Researcher: How does an antibody grip a sheet where exposed hydrophobic side chains lie among charged ones? That is the problem posed by small ribosomal subunit protein bS6 from Chloroflexota.

The target sequence: MRQYELILILQPDLDEETRSGVIERVNTMIIESGGEIIKTDIWGTRQLAYEIQDFREGFYIYMEVSLSPASSTDFSQNLRYIEPIIRYMLIKED

The starting Fv: VH: EVQLVQSGAEVKKPGESLKISCKGSGYTFANYYVGWVRQMPGKGLEWMGMILEEVALIYYSEKFKVQVTISADKSISTAYLQWSSLKASDTAMYYCARVKNIRVMPLDYWGQGTLVTVSS VL: DIVMTQTPLSLSVTPGQPASISCRSSQSLVNDDGYNKLHWYLQKPGQSPQLLIYEGSNRASGVPDRFSGSGSGTDFTLKISRVEAEDVGVYYCMQSLEIPYTFGQGTKVEIK

Modeller: Every structure here is predicted, and every verdict on binding is computed from those structures, not measured. HC and LC mark the binder's heavy and light chains, each numbered sequentially. Mutants are compared with the template, the best design so far.

Researcher: HC E54 touches target M89 and has backbone hydrogen bonds with target Y50 and R87, while LC N31 hydrogen-bonds to target E64. Does HC E54I with LC N31E make a weaker binder?

Modeller: Yes, it is predicted to be far weaker, with no reliable pose. LC E31 might repel target E64, but the two edits cannot be separated.

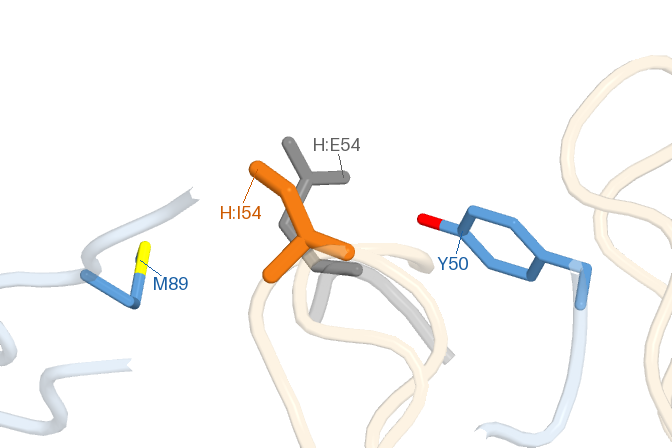
HC E54I, with the old side chain gray, the new one orange, and target Y50 and M89 blue. Throughout, dashed lines are the polar contacts of just the one model drawn; the text counts only contacts that most of the models share.

Researcher: HC A56, in CDR-H2, lies against target loop residues L48, A49 and Y50, pairing backbones with A49. Does HC A56R hold on as well?

Modeller: No, far less well in the prediction, which finds no convincing placement. A long, charged side chain probably cannot fit where the backbones come so close.

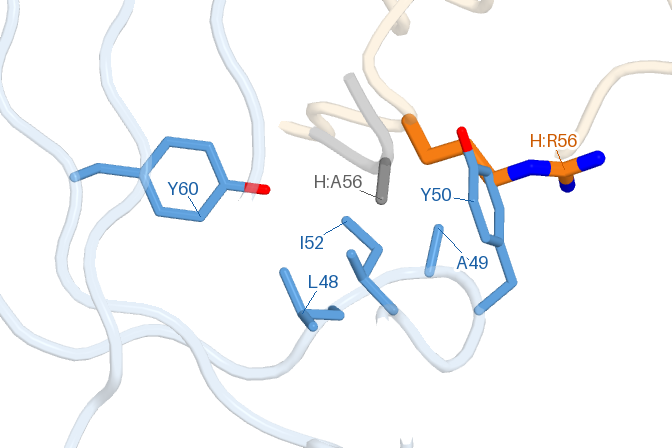
HC A56R overlaid on the template's pose, near target L48, A49 and Y50.

Researcher: HC L57 rests on target W43 and Y60. Is HC L57N expected to keep, gain or lose binding?

Modeller: It is expected to lose a great deal, and its pose is uncertain. Polar asparagine presumably covers those aromatic rings poorly.

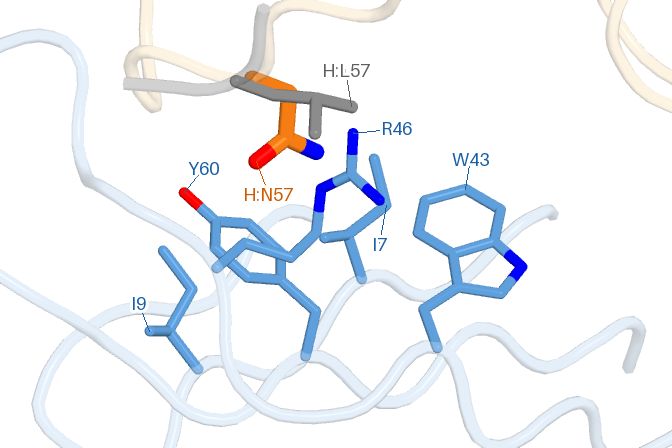
HC L57N overlaid on the template's pose, near target W43 and Y60.

Researcher: LC Y101, in CDR-L3, has no consistent target contact. Does LC Y101F weaken binding?

Modeller: No, predicted binding is far stronger, and this becomes the template. The phenylalanine makes no lasting contact either, yet HC N31, V55 and I102 gain packing with target I91, I9 and I7, respectively. HC R103 moves away from the like charge of target K39, while HC V55 leaves target R87 and HC N101 leaves target E93. Removing the hydroxyl may let the loops settle differently.

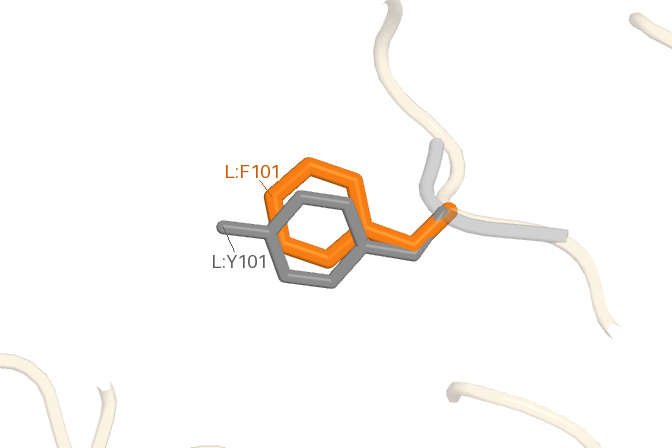
LC Y101F, with the old binder overlaid on the new pose and no target residue close enough to draw.

Researcher: HC I58 touches target A49. In CDR-H3, HC R103 has a backbone hydrogen bond with target E5, packing with E64 and a salt bridge with E93, while HC P106 has no regular partner. Does the HC I58V, R103K and P106A mutant hold on as well?

Modeller: Yes, and better as modelled, so all three enter the template. HC V58 and K103 keep those contacts except the salt bridge, and LC D33 replaces LC D32 in pairing with target K39. No single edit can be credited.

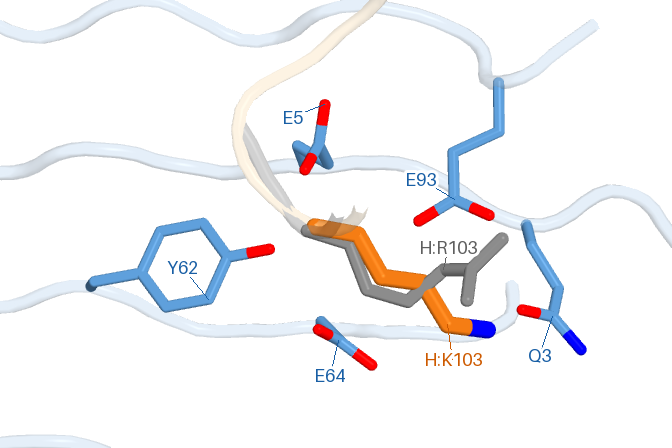
HC R103K beside target E5, E64 and E93.

Researcher: HC N31, in CDR-H1, touches target M89 and I91, HC A56 the target loop, and HC L57 target W43 and Y60. Do HC N31L, A56W and L57W together keep, gain or lose binding?

Modeller: A large loss is predicted, without a dependable pose. Adjacent tryptophans may overcrowd this close-fitting stretch.

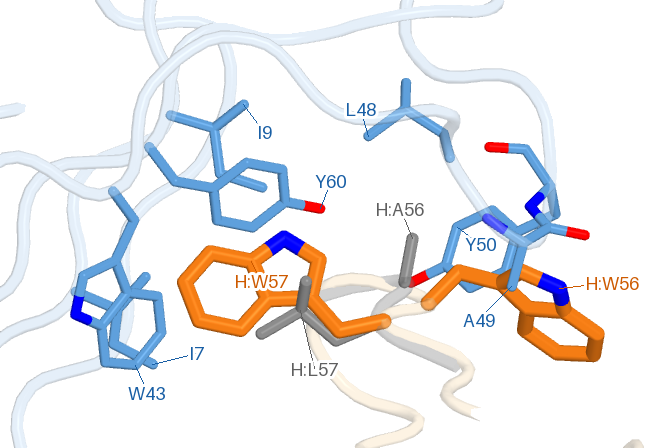
HC L57W and A56W overlaid on the template's pose, near target W43, A49, Y50 and Y60.

Researcher: HC A56 meets the target loop, and HC K103 meets target E5 and E64. Does HC A56M with K103F make a weaker binder?

Modeller: Yes, far weaker by prediction, and no clear binding mode emerges. Crowding at the loop and losing a positive charge near the glutamates are both plausible causes.

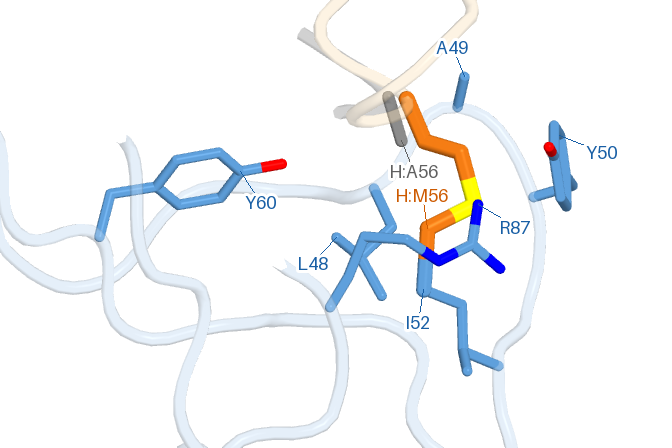
HC A56M beside target L48, A49 and Y50.

Researcher: HC Y59 leans on target R46. HC I102 touches target I7, W43 and Y62, with a backbone hydrogen bond to E5. Does HC Y59T with I102L hold on as well?

Modeller: Yes, about as well in the model, and the template stays. HC T59 loses target R46, while HC L102 keeps the hydrogen bond and trades packing with target W43 for E5. The tyrosine seems dispensable, and leucine a fair hydrophobic substitute for isoleucine.

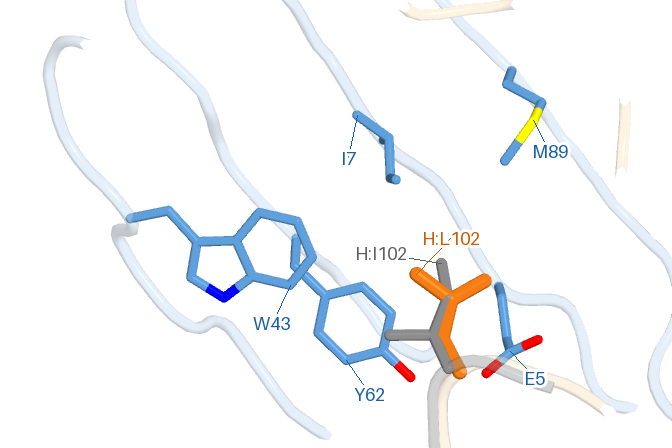
HC I102L among target E5, I7, W43 and Y62.

Researcher: HC A30 grazes target M89, and LC D33 forms a salt bridge with target K39 while close to target E64. Does HC A30Y with LC D33A keep, gain or lose binding?

Modeller: It is expected to keep it, leaving the template unchanged. HC Y30 still only brushes target M89, and LC A33 has no stable contact. Losing an attraction and a repulsion together may roughly cancel out.

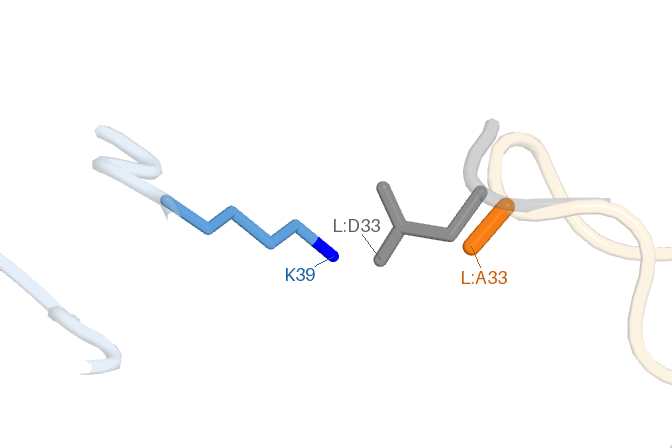
LC D33A beside target K39.

Researcher: HC A56 sits against the target loop, HC I102 against target I7, W43 and Y62, and HC K103 against target E64. Do HC A56Y, I102W and K103H weaken binding?

Modeller: Yes, the predicted weakening is severe, with no trustworthy pose. The new rings may be too bulky, though their separate effects are unknown.

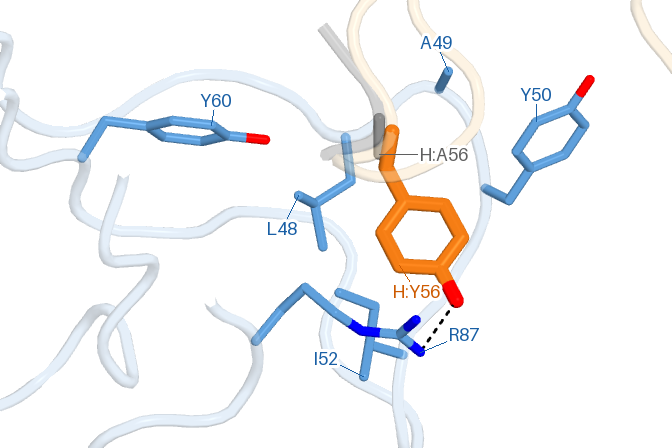
HC A56Y beside target L48, A49 and Y50.

Researcher: HC I102 and K103 both have backbone hydrogen bonds with target E5. Does HC I102L with K103D hold on as well?

Modeller: No, its modelled hold is far poorer. Both bonds disappear, HC L102 shifts onto target E5 and I91, and HC D103 faces target E5, E64 and E93. Since the leucine is tolerated in another mutant, charge repulsion is the likelier cause.

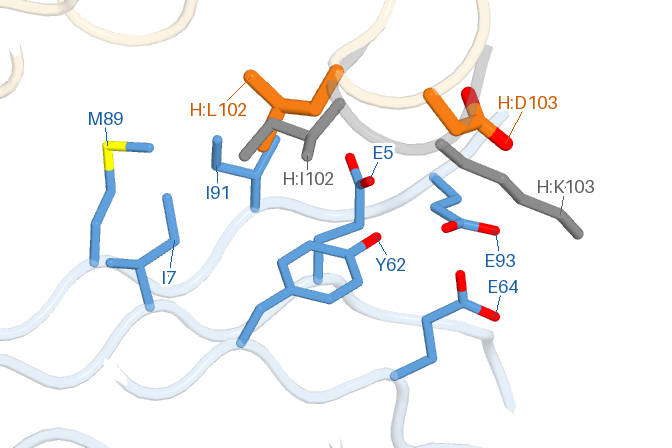
HC I102L and K103D near target E5, E64, I91 and E93.

Researcher: HC K103 contacts target E5 and E64, whereas HC D108 has no persistent target contact. Does HC K103R with D108L keep, gain or lose binding?

Modeller: It is expected to gain, and both edits join the template. Arginine restores the salt bridge with target E93, HC Y32 gains packing with target I91, and HC N101 and I102 with target E5. HC L108 has no lasting contact. Arginine's reach may suit this acidic patch, but an earlier gain includes the reverse edit, so HC D108L could matter indirectly.

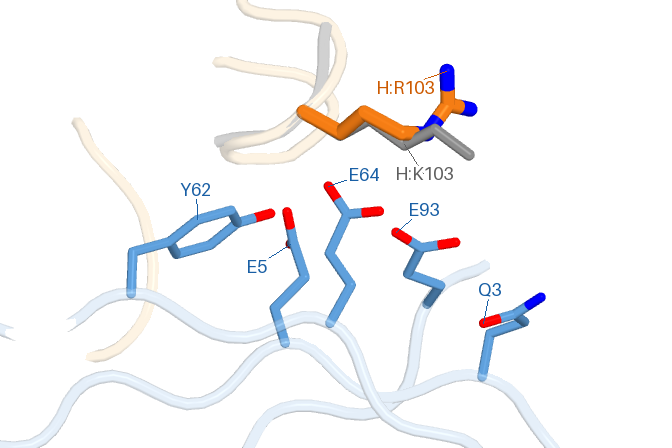
HC K103R beside target E5, E64 and E93.

Researcher: HC Y33 skims target W43, HC V58 touches target A49, and HC N101 touches target E5. Do HC Y33L, V58I and N101S make a weaker binder?

Modeller: Not weaker, just about equivalent in the prediction, so the template stands. HC I58 adds a backbone hydrogen bond with target R46, while HC L33 loses contact and HC S101 scarcely reaches target E5. Small gains and losses appear to balance.

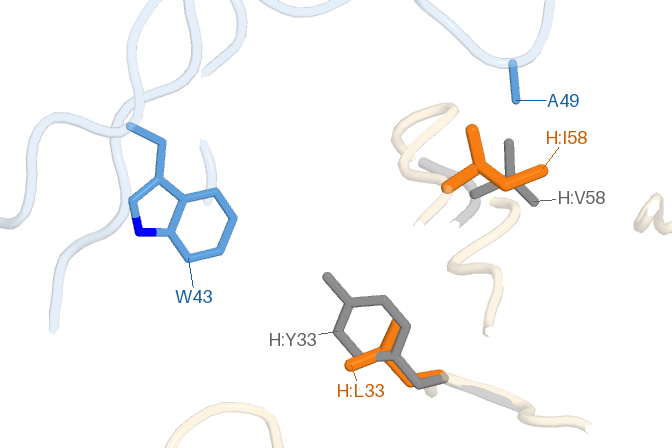
HC V58I and Y33L near target A49 and W43.

Researcher: HC R103 engages target E5, E64 and E93. Does HC R103Y hold on as well?

Modeller: No, it is predicted to hold far less well. Of those contacts, only the backbone bond with target E5 survives, and HC Y32 also loses target I91. This single edit suggests that the acidic patch needs a positive partner.

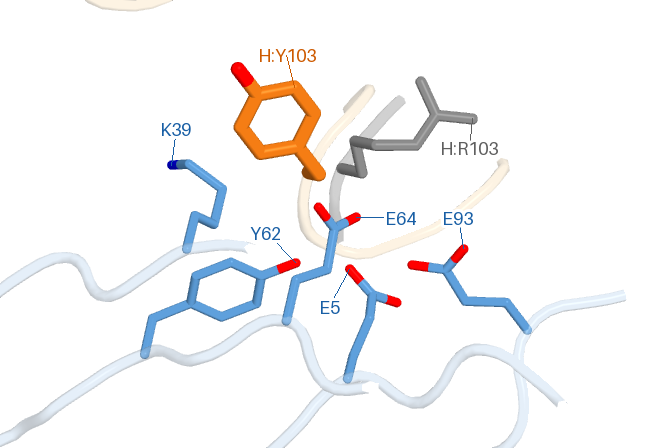
HC R103Y beside target E5, E64 and E93.

Researcher: HC V55 nestles among target I7, I9, Y60 and M89, and HC Y59 hydrogen-bonds to target R46. Does HC V55K with Y59W keep, gain or lose binding?

Modeller: A heavy loss is expected, and the pose is unresolved. Burying lysine's charge in a hydrophobic patch is probably costly, although the tryptophan may contribute.

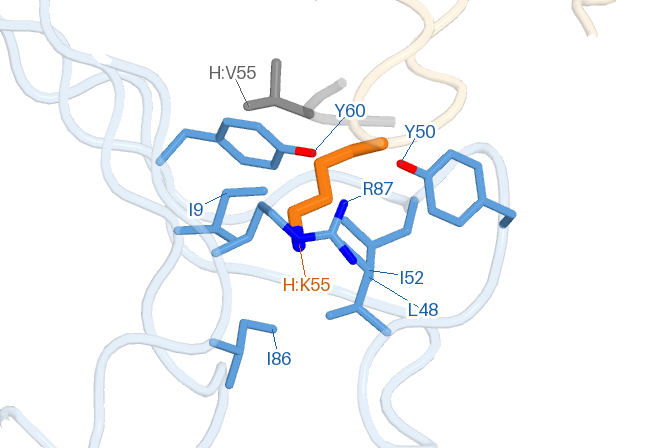
HC V55K overlaid on the template's pose, near target I9, L48 and Y60.

Researcher: HC E53 has a backbone hydrogen bond with target Y50, in the loop that HC A56 touches. Does HC E53I with A56L weaken binding?

Modeller: Yes, computed binding is far weaker. HC I53 rests on target Y50. HC L56 keeps the backbone pairing but trades packing with target A49 for I52, and HC E54 loses its bond with target Y50. Leucine may displace the loop, but neither edit is isolated.

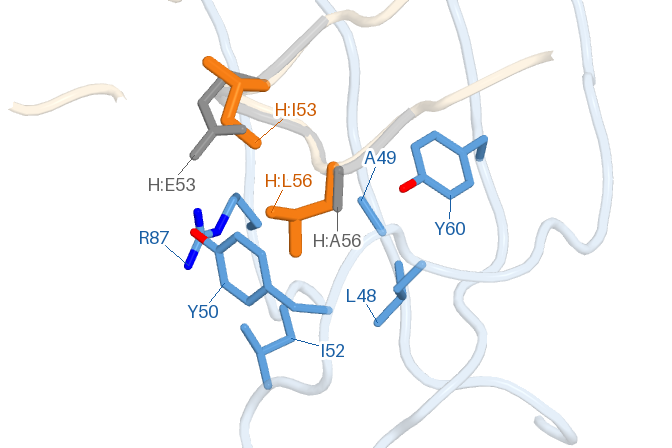
HC A56L and E53I near target L48, A49, Y50 and I52.

Researcher: Given that backbone bond between HC E53 and target Y50, does HC E53L alone hold on as well?

Modeller: Yes, about as well by prediction, and the template is retained. The bond persists, presumably because it does not need the glutamate side chain.

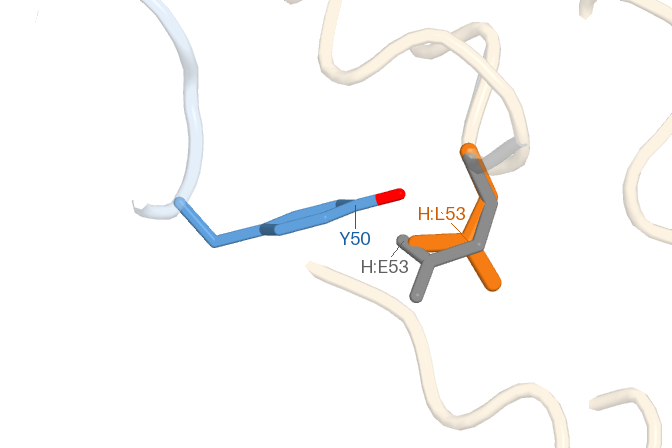
HC E53L beside target Y50.

Researcher: HC E53 bonds with target Y50, and HC L57 spans target W43 and Y60. Does HC E53I with L57V keep, gain or lose binding?

Modeller: It is expected to lose substantially. HC I53 keeps the bond and adds packing with target Y50, but HC V57 reaches only target Y60. Valine may be too short, though HC E53I occurs only in losing mutants and could share the blame.

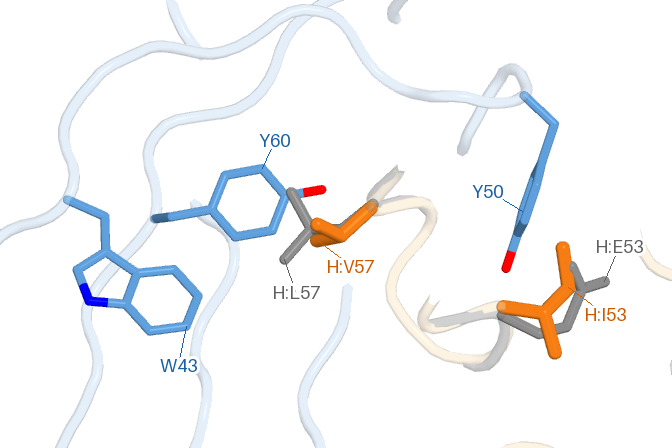
HC L57V and E53I near target W43, Y50 and Y60.

Researcher: Which design ranks best overall?

Modeller: The template carrying LC Y101F and HC I58V, P106A and D108L, with HC R103 as at the start. It is predicted to bind far better than the starting Fv, with a confidently modelled interface.

Its sequence: VH: EVQLVQSGAEVKKPGESLKISCKGSGYTFANYYVGWVRQMPGKGLEWMGMILEEVALVYYSEKFKVQVTISADKSISTAYLQWSSLKASDTAMYYCARVKNIRVMALLYWGQGTLVTVSS VL: DIVMTQTPLSLSVTPGQPASISCRSSQSLVNDDGYNKLHWYLQKPGQSPQLLIYEGSNRASGVPDRFSGSGSGTDFTLKISRVEAEDVGVYYCMQSLEIPFTFGQGTKVEIK

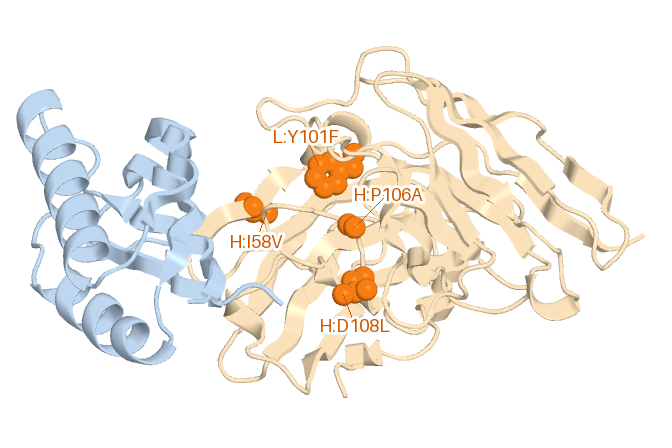
The final complex, with the target pale blue, the binder pale orange and side chains that differ from the start as orange spheres.

Researcher: What does this target want from a binder?

Modeller: The predictions favor a close hydrophobic fit beside a positive charge. In CDR-H2, that means compact HC V55 against target I7, I9, Y60 and M89, tiny HC A56 pairing backbones with target A49, and HC L57 spanning target W43 and Y60. In CDR-H3, it means isoleucine or leucine at HC 102 and arginine or lysine at HC 103, both with backbone bonds to target E5, and arginine also reaching target E93. Away from direct contact, they favor phenylalanine at LC 101.

HC 30, 53, 58 and 59 tolerate some variation. The predictions argue against enlarging HC A56, making HC L57 polar, or placing acidic or aromatic residues at HC 103. Less certainly, because those edits come with others, they also discourage charging HC V55 or resizing HC L57.